Side-chain replacements in a nanobody modelled against a Pseudomonas syringae phosphohexomutase domain

The surface covered by the binder comprised an exposed β-strand, the helices beside it and the C-terminal tail of the target, an alpha-D-phosphohexomutase C-terminal domain-containing protein from Pseudomonas syringae. The binder, a nanobody (VHH), laid its third complementarity-determining region (CDR3) along the strand and rested its framework against the tail. All structures and outcomes were computed by prediction, and none was measured.

Target sequence: MTDVTKFSIIEALEKDAQWGDAKLTTIDGVRVDYPKGWGLVRASNTTPVLVLRFEAETQAELERIQGVFHAELKKVAPDLDLPF

Starting nanobody sequence: QVQLVESGGGLVQPGGSLRLSCAASGSDFSIYAMGWYRQAPGKQRELVAHITSDGITGYADSVKGRFTISRDNAKNTVYLQMNSLKPEDTAVYYCNEFLMDIYGGIITYIVRLSSWGQGTQVTVSS

Here is the predicted structure of the unmutated complex.
């Protein structure tokens, strides 16, 4: 995966991903806010990495949000190997 | 630049055991979480087990109770003990590093977009 690919992943998520009933913020990557948790993915400007962050009120909601991000990332980057 | 060398694969019968090793160099092993992944023919690479820098482990449901991940920071090595092997465990197995932190209830992952070894083949067949 190249540096172009990391920004292409973010761009594709902004255009095509389906997050459900959530508030989107796309200034620096994609932040998705649900009533009881949130997720974020952004591309680093200086290294070939993605940064992901998650928080939720319960473990079950945390796992749900992570699952949504996993599924949407795999749609746009099937070769991306996620540690969640 | 990290270099990853997987070893310990082979041909075993169903119910058998193998112990995989992954030697890492070119990075500060002690700060990284490590994952074992596998890729069966025609399938995407999937995470099967991970271990944090401080030893917290997690497993895919398909391998829970059968596989054990461990690490030896002095040897820059991560291991996967695979017991009760099944034909569906047949795959090339890879290790890789990632960063994972949990602070204040927030989980952070930093995922590198390239840096894979050659892998080690595991074949479970009668």
């Amino acid at each position: 995966m190249t540096d172009v690919t990391k920004f292409s992943i973010i761009e594709a998520l902004e255009k095509d991903a389906q997050w459900g009933d959530a508030k989107l913020t796309t200034i620096d990557g994609v932040r998705v806010d649900y009533p009881k948790g949130w997720g974020l993915v952004r591309a680093s400007n200086t290294t070939p990495v993605l940064v992901l962050r998650f928080e939720a009120e319960t473990q079950a909601e945390l796992e749900r949000i992570q699952g949504v991000f996993h599924a949407e990332l795999k749609k746009v980057a099937p070769d991306l190997d996620l540690p969640f | 630049q990290v270099q990853l060398v997987e070893s310990g694969g082979g041909l075993v019968q169903p119910g058998g055991s193998l112990r995989l090793s992954c030697a890492a160099s070119g990075s500060d092993f002690s700060i990284y979480a490590m994952g074992w992944y596998r890729q069966a023919p025609g399938k995407q690479r999937e995470l099967v087990a991970h271990i944090t820098s401080d030893g917290i482990t997690g497993y895919a449901d398909s391998v829970k109770g059968r596989f054990t991940i461990s690490r030896d920071n002095a040897k820059n090595t991560v291991y996967l003990q695979m017991n009760s092997l099944k034909p569906e465990d047949t795959a090339v197995y890879y290790c890789n590093e990632f960063l994972m932190d949990i602070y204040g209830g927030i989980i952070t992952y930093i995922v590198r977009l390239s840096s894979w070894g050659q892998g080690t083949q595991v074949t479970v067949s009668s």

Residues were numbered sequentially along each chain, without an antibody numbering scheme. Each step was made on, and compared with, the baseline, meaning the best design up to that point. All replacements were in the binder, and the target's residues are identified as such.

Step 1. Tyr109→Gly, in CDR3, was flagged by the prediction as probably binding far more loosely than the baseline. Tyr109 had paired its backbone with target Leu52, packed against target Leu52, Phe54, Pro83 and Phe84, and formed a hydrogen bond to target Gln66. The variant could not be placed reliably on the target. Glycine presumably left this hydrophobic cluster uncovered and made the pairing strand more flexible. The baseline was unchanged.

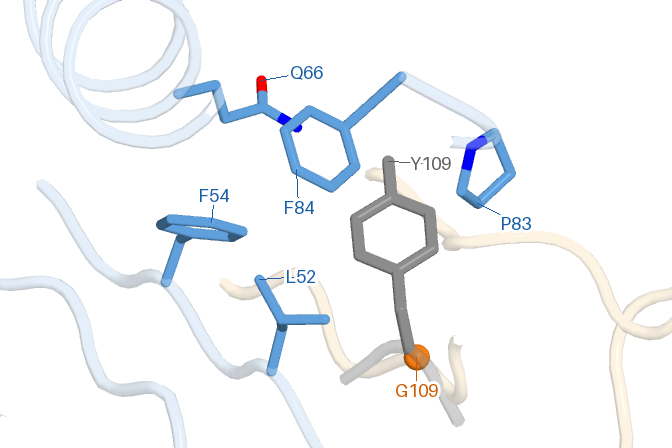
Tyr109→Gly beside target Leu52, Phe54, Gln66, Pro83 and Phe84, with the old side chain in gray, the new one in orange and target residues in blue, as in all close-ups. Throughout, dashed lines are the polar contacts of just the one model drawn; the description keeps to bonds found in a majority of the models.

Step 2. Predicted binding by the Phe98→Lys variant trailed that of the baseline. The CDR3 phenylalanine had rested on target Pro83, and with lysine the binding position became uncertain. Aromatic faces stack well against proline rings, an arrangement that a flexible, charged side chain probably could not reproduce. Phe98 was retained.

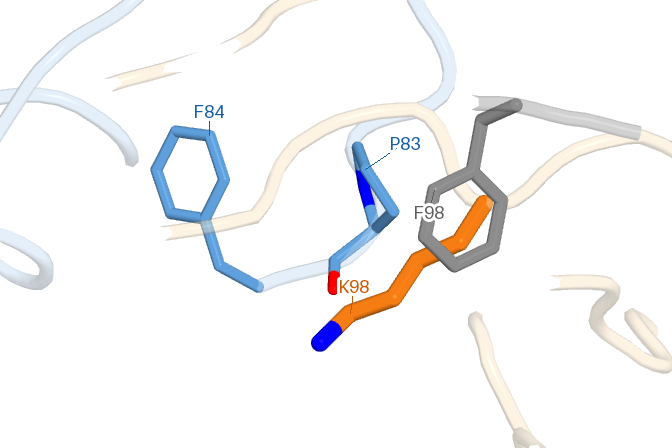
Phe98→Lys near target Pro83 and Phe84, with the variant laid onto the earlier design's pose.

Step 3. Introduced into CDR3, Ile106→Leu was a neutral change for predicted binding. Isoleucine had touched target Trp38, Arg53 and Glu55, whereas leucine kept only the contact with Trp38. This suggested that an aliphatic group against the tryptophan supplied most of what the position contributed. The replacement was not adopted.

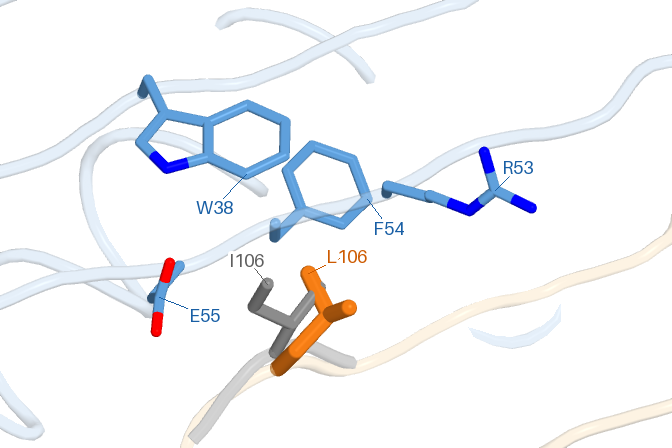
Ile106→Leu beside target Trp38, Arg53, Phe54 and Glu55.

Step 4. Phe98→Val, Ile107→Phe, Leu113→Ile and Ser114→Ile together gave predicted binding much looser than the baseline's. Phe98 had covered target Pro83, and Ile107 had paired with and packed against target Phe54. Leu113 had bonded to the backbone of target Pro48 and lain among target Lys6, Pro48, Val49 and Leu50, while Ser114 had no steady partner. No dependable complex emerged. All four new side chains were hydrophobic, so shape may have mattered, but no single one could be blamed. The set was discarded.

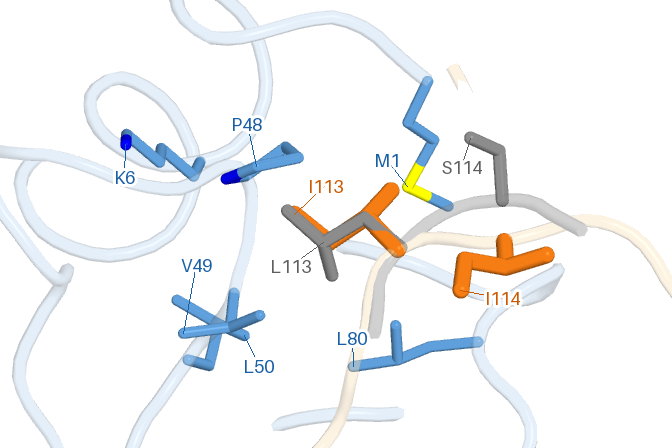
Leu113→Ile and Ser114→Ile near target Met1, Lys6, Pro48, Val49, Leu50 and Leu80.

Step 5. Modelled binding by the Tyr109→His variant fell far short of the baseline's. The packing of tyrosine against target Leu52, Phe54, Pro83 and Phe84 gave way to an unsettled complex. Histidine preserved a flat ring, but was probably too small and polar for this nonpolar site. Tyrosine stayed.

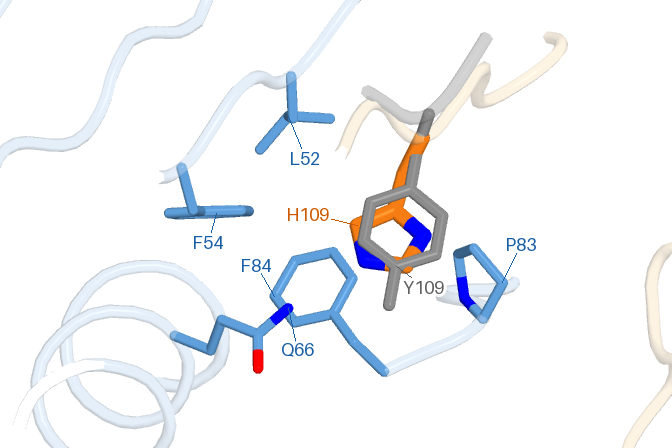
Tyr109→His beside target Leu52, Phe54, Gln66, Pro83 and Phe84.

Step 6. Introduced together, Ile106→Leu, Ile107→Val, Tyr109→Arg and Ile110→Val were a large setback for predicted binding. The original residues had followed the target strand from Glu55 to Val49, and the variant had no well-defined position there. Leucine at 106 had been tolerated alone. A charged arginine in the hydrophobic site of Tyr109 was the likeliest cause, although it was not tested separately. The baseline stood.

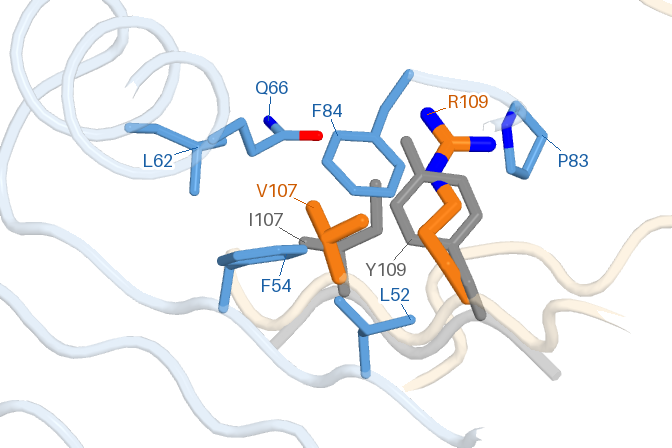
Tyr109→Arg and Ile107→Val near target Leu52, Phe54, Leu62, Gln66, Pro83 and Phe84.

Step 7. The variant pairing Phe98→Tyr with Leu113→Gly was predicted to bind far more weakly than the baseline. Contacts could not be assigned with confidence. Tyrosine preserved the ring that had met target Pro83, whereas glycine removed the whole side chain that had lain against target Lys6, Pro48, Val49 and Leu50. The latter seemed the more damaging change, though the two were not separated. Neither was kept.

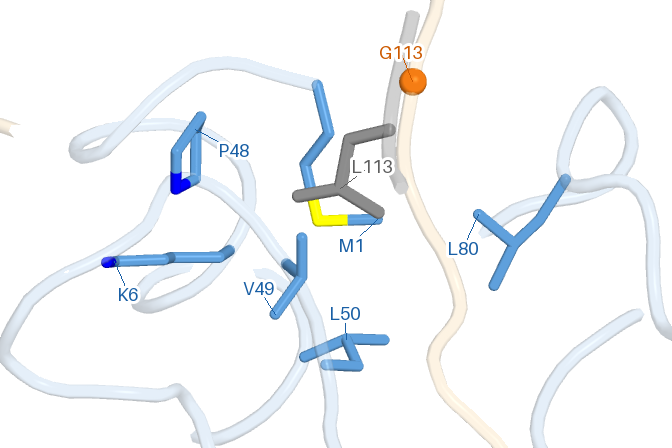
Leu113→Gly near target Met1, Lys6, Pro48, Val49, Leu50 and Leu80.

Step 8. Computed binding by the variant carrying Ile107→Thr, Arg112→Ser, Leu113→Gly and Ser114→Asp lagged far behind that of the baseline. Arg112 had only grazed target Pro48 and Val49, but Ile107 and Leu113 had packed near opposite ends of the target strand. Reducing hydrophobic contact at both ends may explain why no reliable binding position was found. The set was dropped.

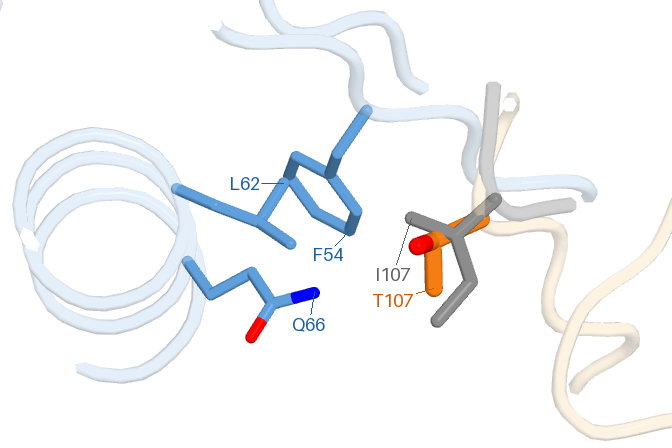
Ile107→Thr near target Phe54, Leu62 and Gln66.

Step 9. In combination, Phe98→Pro, Ile106→Met, Thr108→Tyr and Arg112→Pro were strongly unfavorable for predicted binding. Phe98 had met target Pro83, Ile106 target Trp38, and Thr108 target Arg53, but the variant's contacts were indeterminate. Proline lacks a backbone amide hydrogen and restricts the chain, so two prolines could have distorted CDR3. Individual effects remained unresolved, and the baseline was retained.

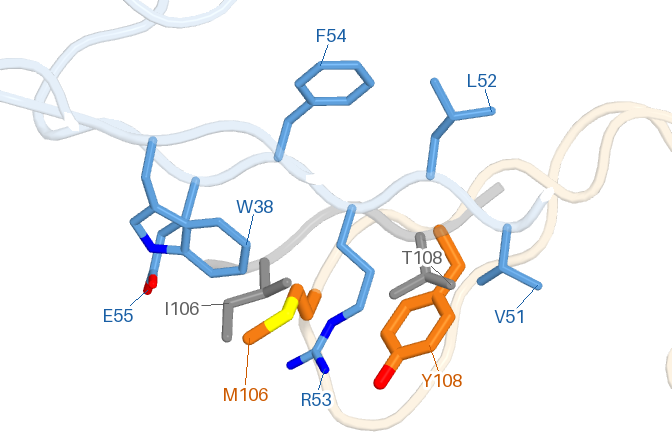
Ile106→Met and Thr108→Tyr near target Trp38, Val51, Leu52, Arg53, Phe54 and Glu55.

Step 10. The variant carrying Gly105→Phe and Ser114→Val was predicted to bind more loosely than the baseline. Gly105 had only brushed target Phe54 and Glu55. Phenylalanine formed a backbone hydrogen bond with target Ala56 and packed against target Glu57, Thr58, Gln59 and Leu62, while Val114 just reached target Thr2. However, Ile106 lost target Trp38 and Thr108 lost target Arg53. The new, largely polar surroundings of the ring may have been a poor exchange for those contacts. The pair was not adopted.

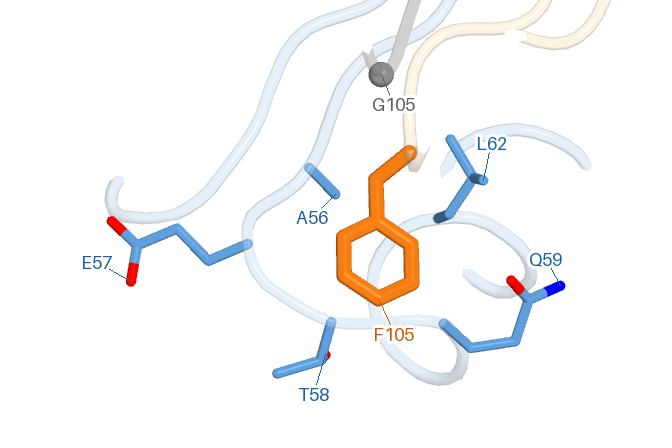
Gly105→Phe beside target Ala56, Glu57, Thr58, Gln59 and Leu62.

Step 11. Predicted binding by the Gly104→Tyr variant resembled that of the baseline. Both residues made only marginal contact with target Glu55, so this CDR3 position apparently had room for a ring but offered it no partner. Framework Arg45 lost its packing on target Asp81 without evident cost. Glycine was kept.

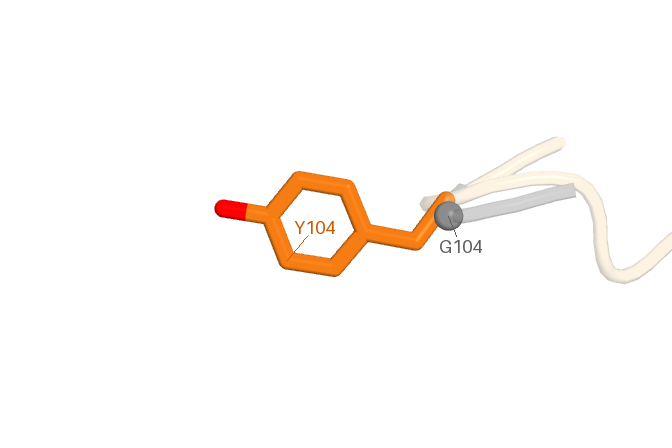
Gly104→Tyr, with no target residue close enough to be drawn.

Step 12. Introduced as a set, Gly104→Met, Tyr109→Val, Val111→Thr and Arg112→Lys were a major setback for modelled binding. Positions 104 and 112 had been peripheral, but Val111 had paired with the backbone of target Leu50 and shared target Leu52 and Pro83 with Tyr109. The variant did not settle on the target, plausibly because one side chain over this nonpolar patch shrank and the other gained a hydroxyl. None was carried forward.

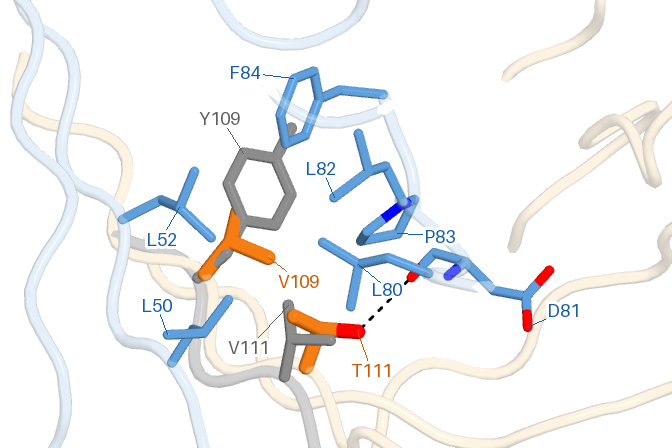
Tyr109→Val and Val111→Thr near target Leu50, Leu52, Leu80, Asp81, Leu82, Pro83 and Phe84.

Step 13. Tyr109→Val alone was flagged as far looser in predicted binding than the baseline. No trustworthy complex was obtained, so this replacement was sufficient to reproduce the preceding result. Valine is hydrophobic and suits strands, but was probably too short to span target Leu52, Phe54, Pro83 and Phe84. Together with glycine and histidine, it pointed to a need for a large, mostly nonpolar side chain. Tyr109 remained.

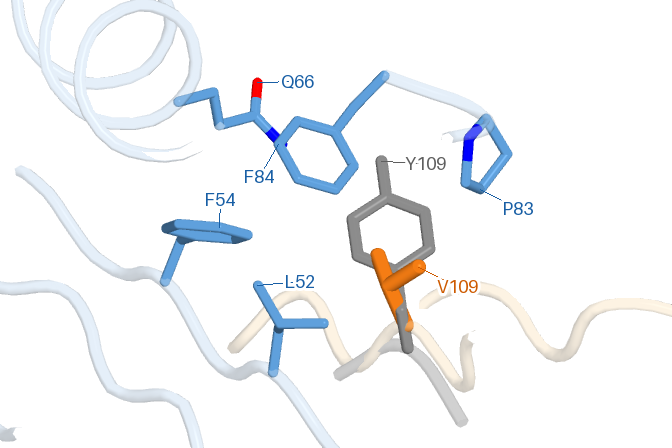
Tyr109→Val beside target Leu52, Phe54, Gln66, Pro83 and Phe84.

Step 14. Predicted binding by the variant with Met100→Val and Ser114→His far surpassed that of the baseline. Neither CDR3 position had held a steady contact, and afterwards only His114 lightly touched target Val4. Elsewhere, Arg45 gained a hydrogen bond to the backbone of target Lys74, Asn96 gained one to target Asp81, and Val111 packed against target Leu50. Arg45 and Trp116 ceased packing on target Asp81. The benefit was probably indirect, perhaps a reseating of the loop, and could not be assigned to either replacement. This variant became the baseline.

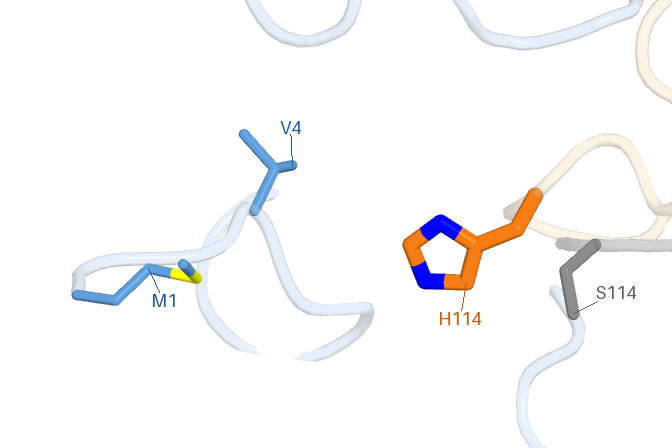
Ser114→His near target Met1 and Val4.

Step 15. Introduced into CDR1, Ile31→Lys was an improvement for predicted binding. Neither residue touched the target steadily, and the only new contact was between framework Tyr37 and target Leu82. Lysine generally suits an exposed position better than isoleucine, but the contacts did not clearly explain the gain. The replacement was carried forward.

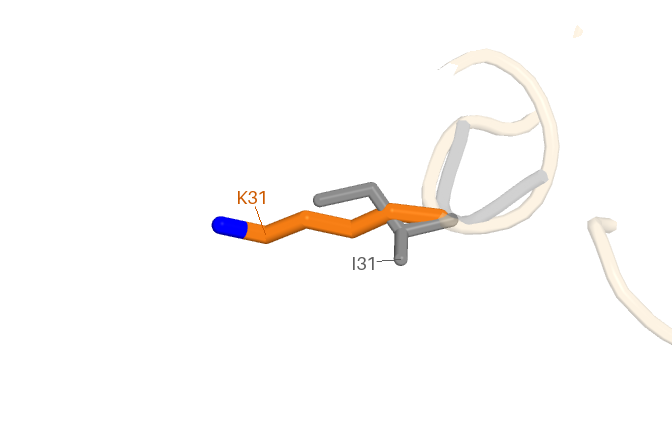
Ile31→Lys, with no target residue close enough to be drawn.

Step 16. The variant combining Gly58→Lys, Leu99→Glu, Tyr103→Ile and Ile110→Val was predicted to bind more tightly than the baseline. Lys58, in CDR2, came into light contact with target Pro83 and Phe84, and nearby His50 gained a hydrogen bond to the backbone of target Pro83. Val110 packed against target Val49 as isoleucine had, while positions 99 and 103 stayed clear of the interface. A better hold on the tail may have contributed, but no replacement was isolated. All four entered the baseline.

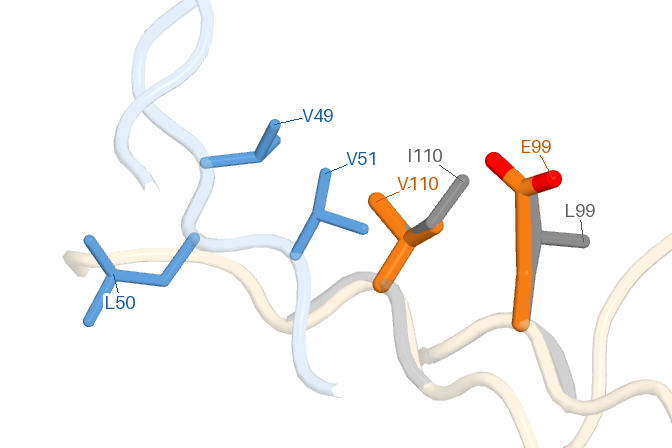
Ile110→Val and Leu99→Glu, with target Val49, Leu50 and Val51.

Step 17. Computed binding by the variant combining His50→Asp, Tyr109→Leu, Val110→Leu and Val111→Met was far below that of the baseline. His50 had bonded to target Pro83, and residues 109 to 111 had packed on target Val49, Leu50, Leu52, Phe54, Pro83 and Phe84. The variant could not be positioned with confidence. Losing the tyrosine ring and two β-branched valines plausibly disturbed the strand pairing, and aspartate added negative charge near the acidic tail. The set was discarded.

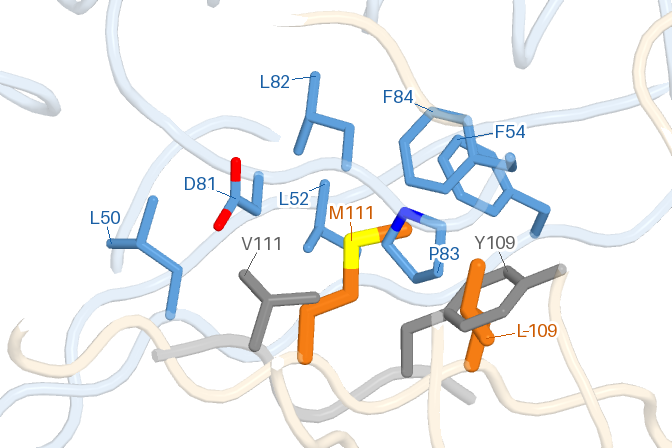
Val111→Met and Tyr109→Leu near target Leu50, Leu52, Phe54, Asp81, Leu82, Pro83 and Phe84, with the variant laid onto the earlier design's pose.

Step 18. Introduced alone, Ile106→Lys was a large setback for predicted binding. Lysine still packed against target Trp38 and Glu55 but lost target Arg53. Leucine had lost that contact harmlessly, so the likelier problem was a positive charge beside the arginine in place of a hydrophobic group. Further away, Trp116 gained packing and a hydrogen bond with target Asp81, while Tyr37, Asn96 and Val111 lost their contacts with target Leu82, Asp81 and Leu50, respectively. Ile106 was retained.

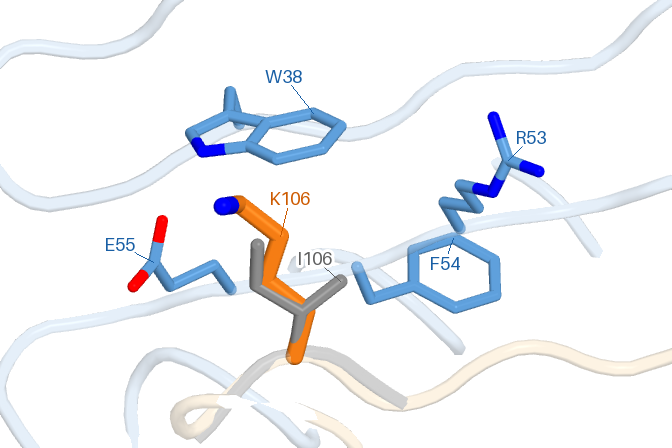
Ile106→Lys beside target Trp38, Arg53, Phe54 and Glu55.

Step 19. Phe98→Tyr, Gly105→Glu, Ile106→Met and Leu113→Phe were jointly flagged as much looser in modelled binding than the baseline. Tyr98 still rested on target Pro83, and Met106 kept target Trp38 and Glu55 but not Arg53. Phe113 extended its packing to target Met1, Ile9, Val49 and Leu80, but lost the backbone bond to target Pro48. Glu105 placed a negative charge close to target Glu55. Despite some new contacts elsewhere, Tyr37 left target Asp81 and Leu82, and Arg45 lost its bond to target Lys74. Repulsion and disturbed pairing may both have contributed. The set was not adopted.

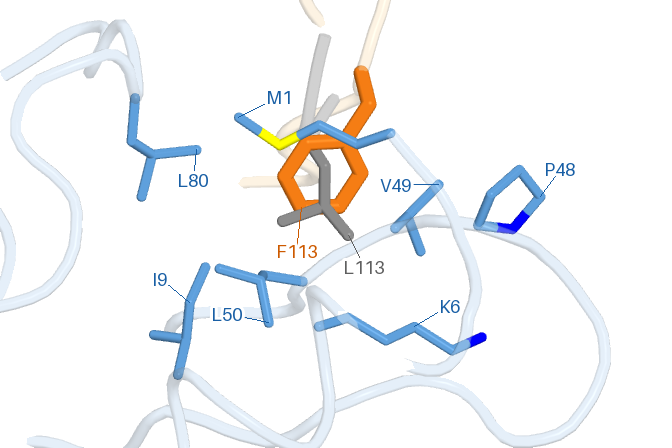
Leu113→Phe near target Met1, Lys6, Ile9, Pro48, Val49, Leu50 and Leu80.

The best design overall came from step 16 and carried Ile31→Lys, Gly58→Lys, Leu99→Glu, Met100→Val, Tyr103→Ile, Ile110→Val and Ser114→His. Its interface was modelled with confidence, and its predicted binding far exceeded that of the starting design.

Final nanobody sequence: QVQLVESGGGLVQPGGSLRLSCAASGSDFSKYAMGWYRQAPGKQRELVAHITSDGITKYADSVKGRFTISRDNAKNTVYLQMNSLKPEDTAVYYCNEFEVDIIGGIITYVVRLHSWGQGTQVTVSS

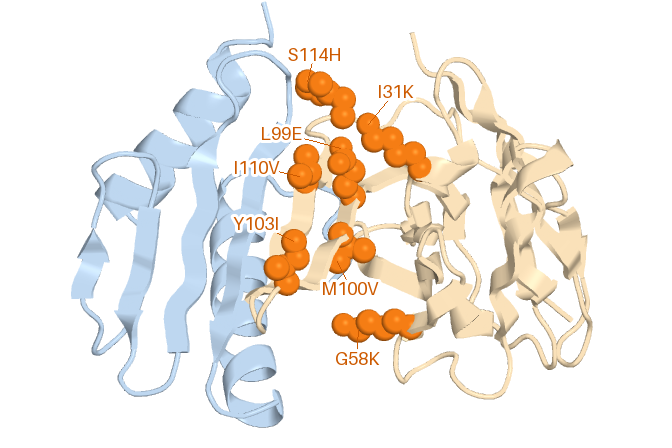
The whole final complex, with the target in pale blue, the binder in pale orange and side chains that differ from the start as orange spheres.

For this target, the predictions favored a CDR3 strand in which binder residues 107, 109, 111 and 113 paired with the backbones of target Phe54, Leu52, Leu50 and Pro48, respectively. The clearest side-chain preference was for tyrosine at 109, covering target Leu52, Phe54, Pro83 and Phe84. Its hydrogen bond to target Gln66 was absent from the best design, suggesting that the ring mattered more. Position 106 suited isoleucine or leucine against target Trp38, and position 98 suited phenylalanine against target Pro83. Aliphatic Ile107, Val110, Val111 and Leu113 completed the packing, although these positions were varied only in combinations. Around the target's tail, the favored design used Tyr37 and Leu47 for packing, Arg45 and Asn96 to engage target Asp81, and His50 to bond to target Pro83.

The predictions disfavored smaller or more polar residues at 109 and lysine at 98 or 106. Less certainly, they argued against glycine at 113, prolines in CDR3, and a bulky or acidic residue at 105. They favored preserving the hydrophobic core of the interface and varying its periphery, where nearly all the retained replacements lay.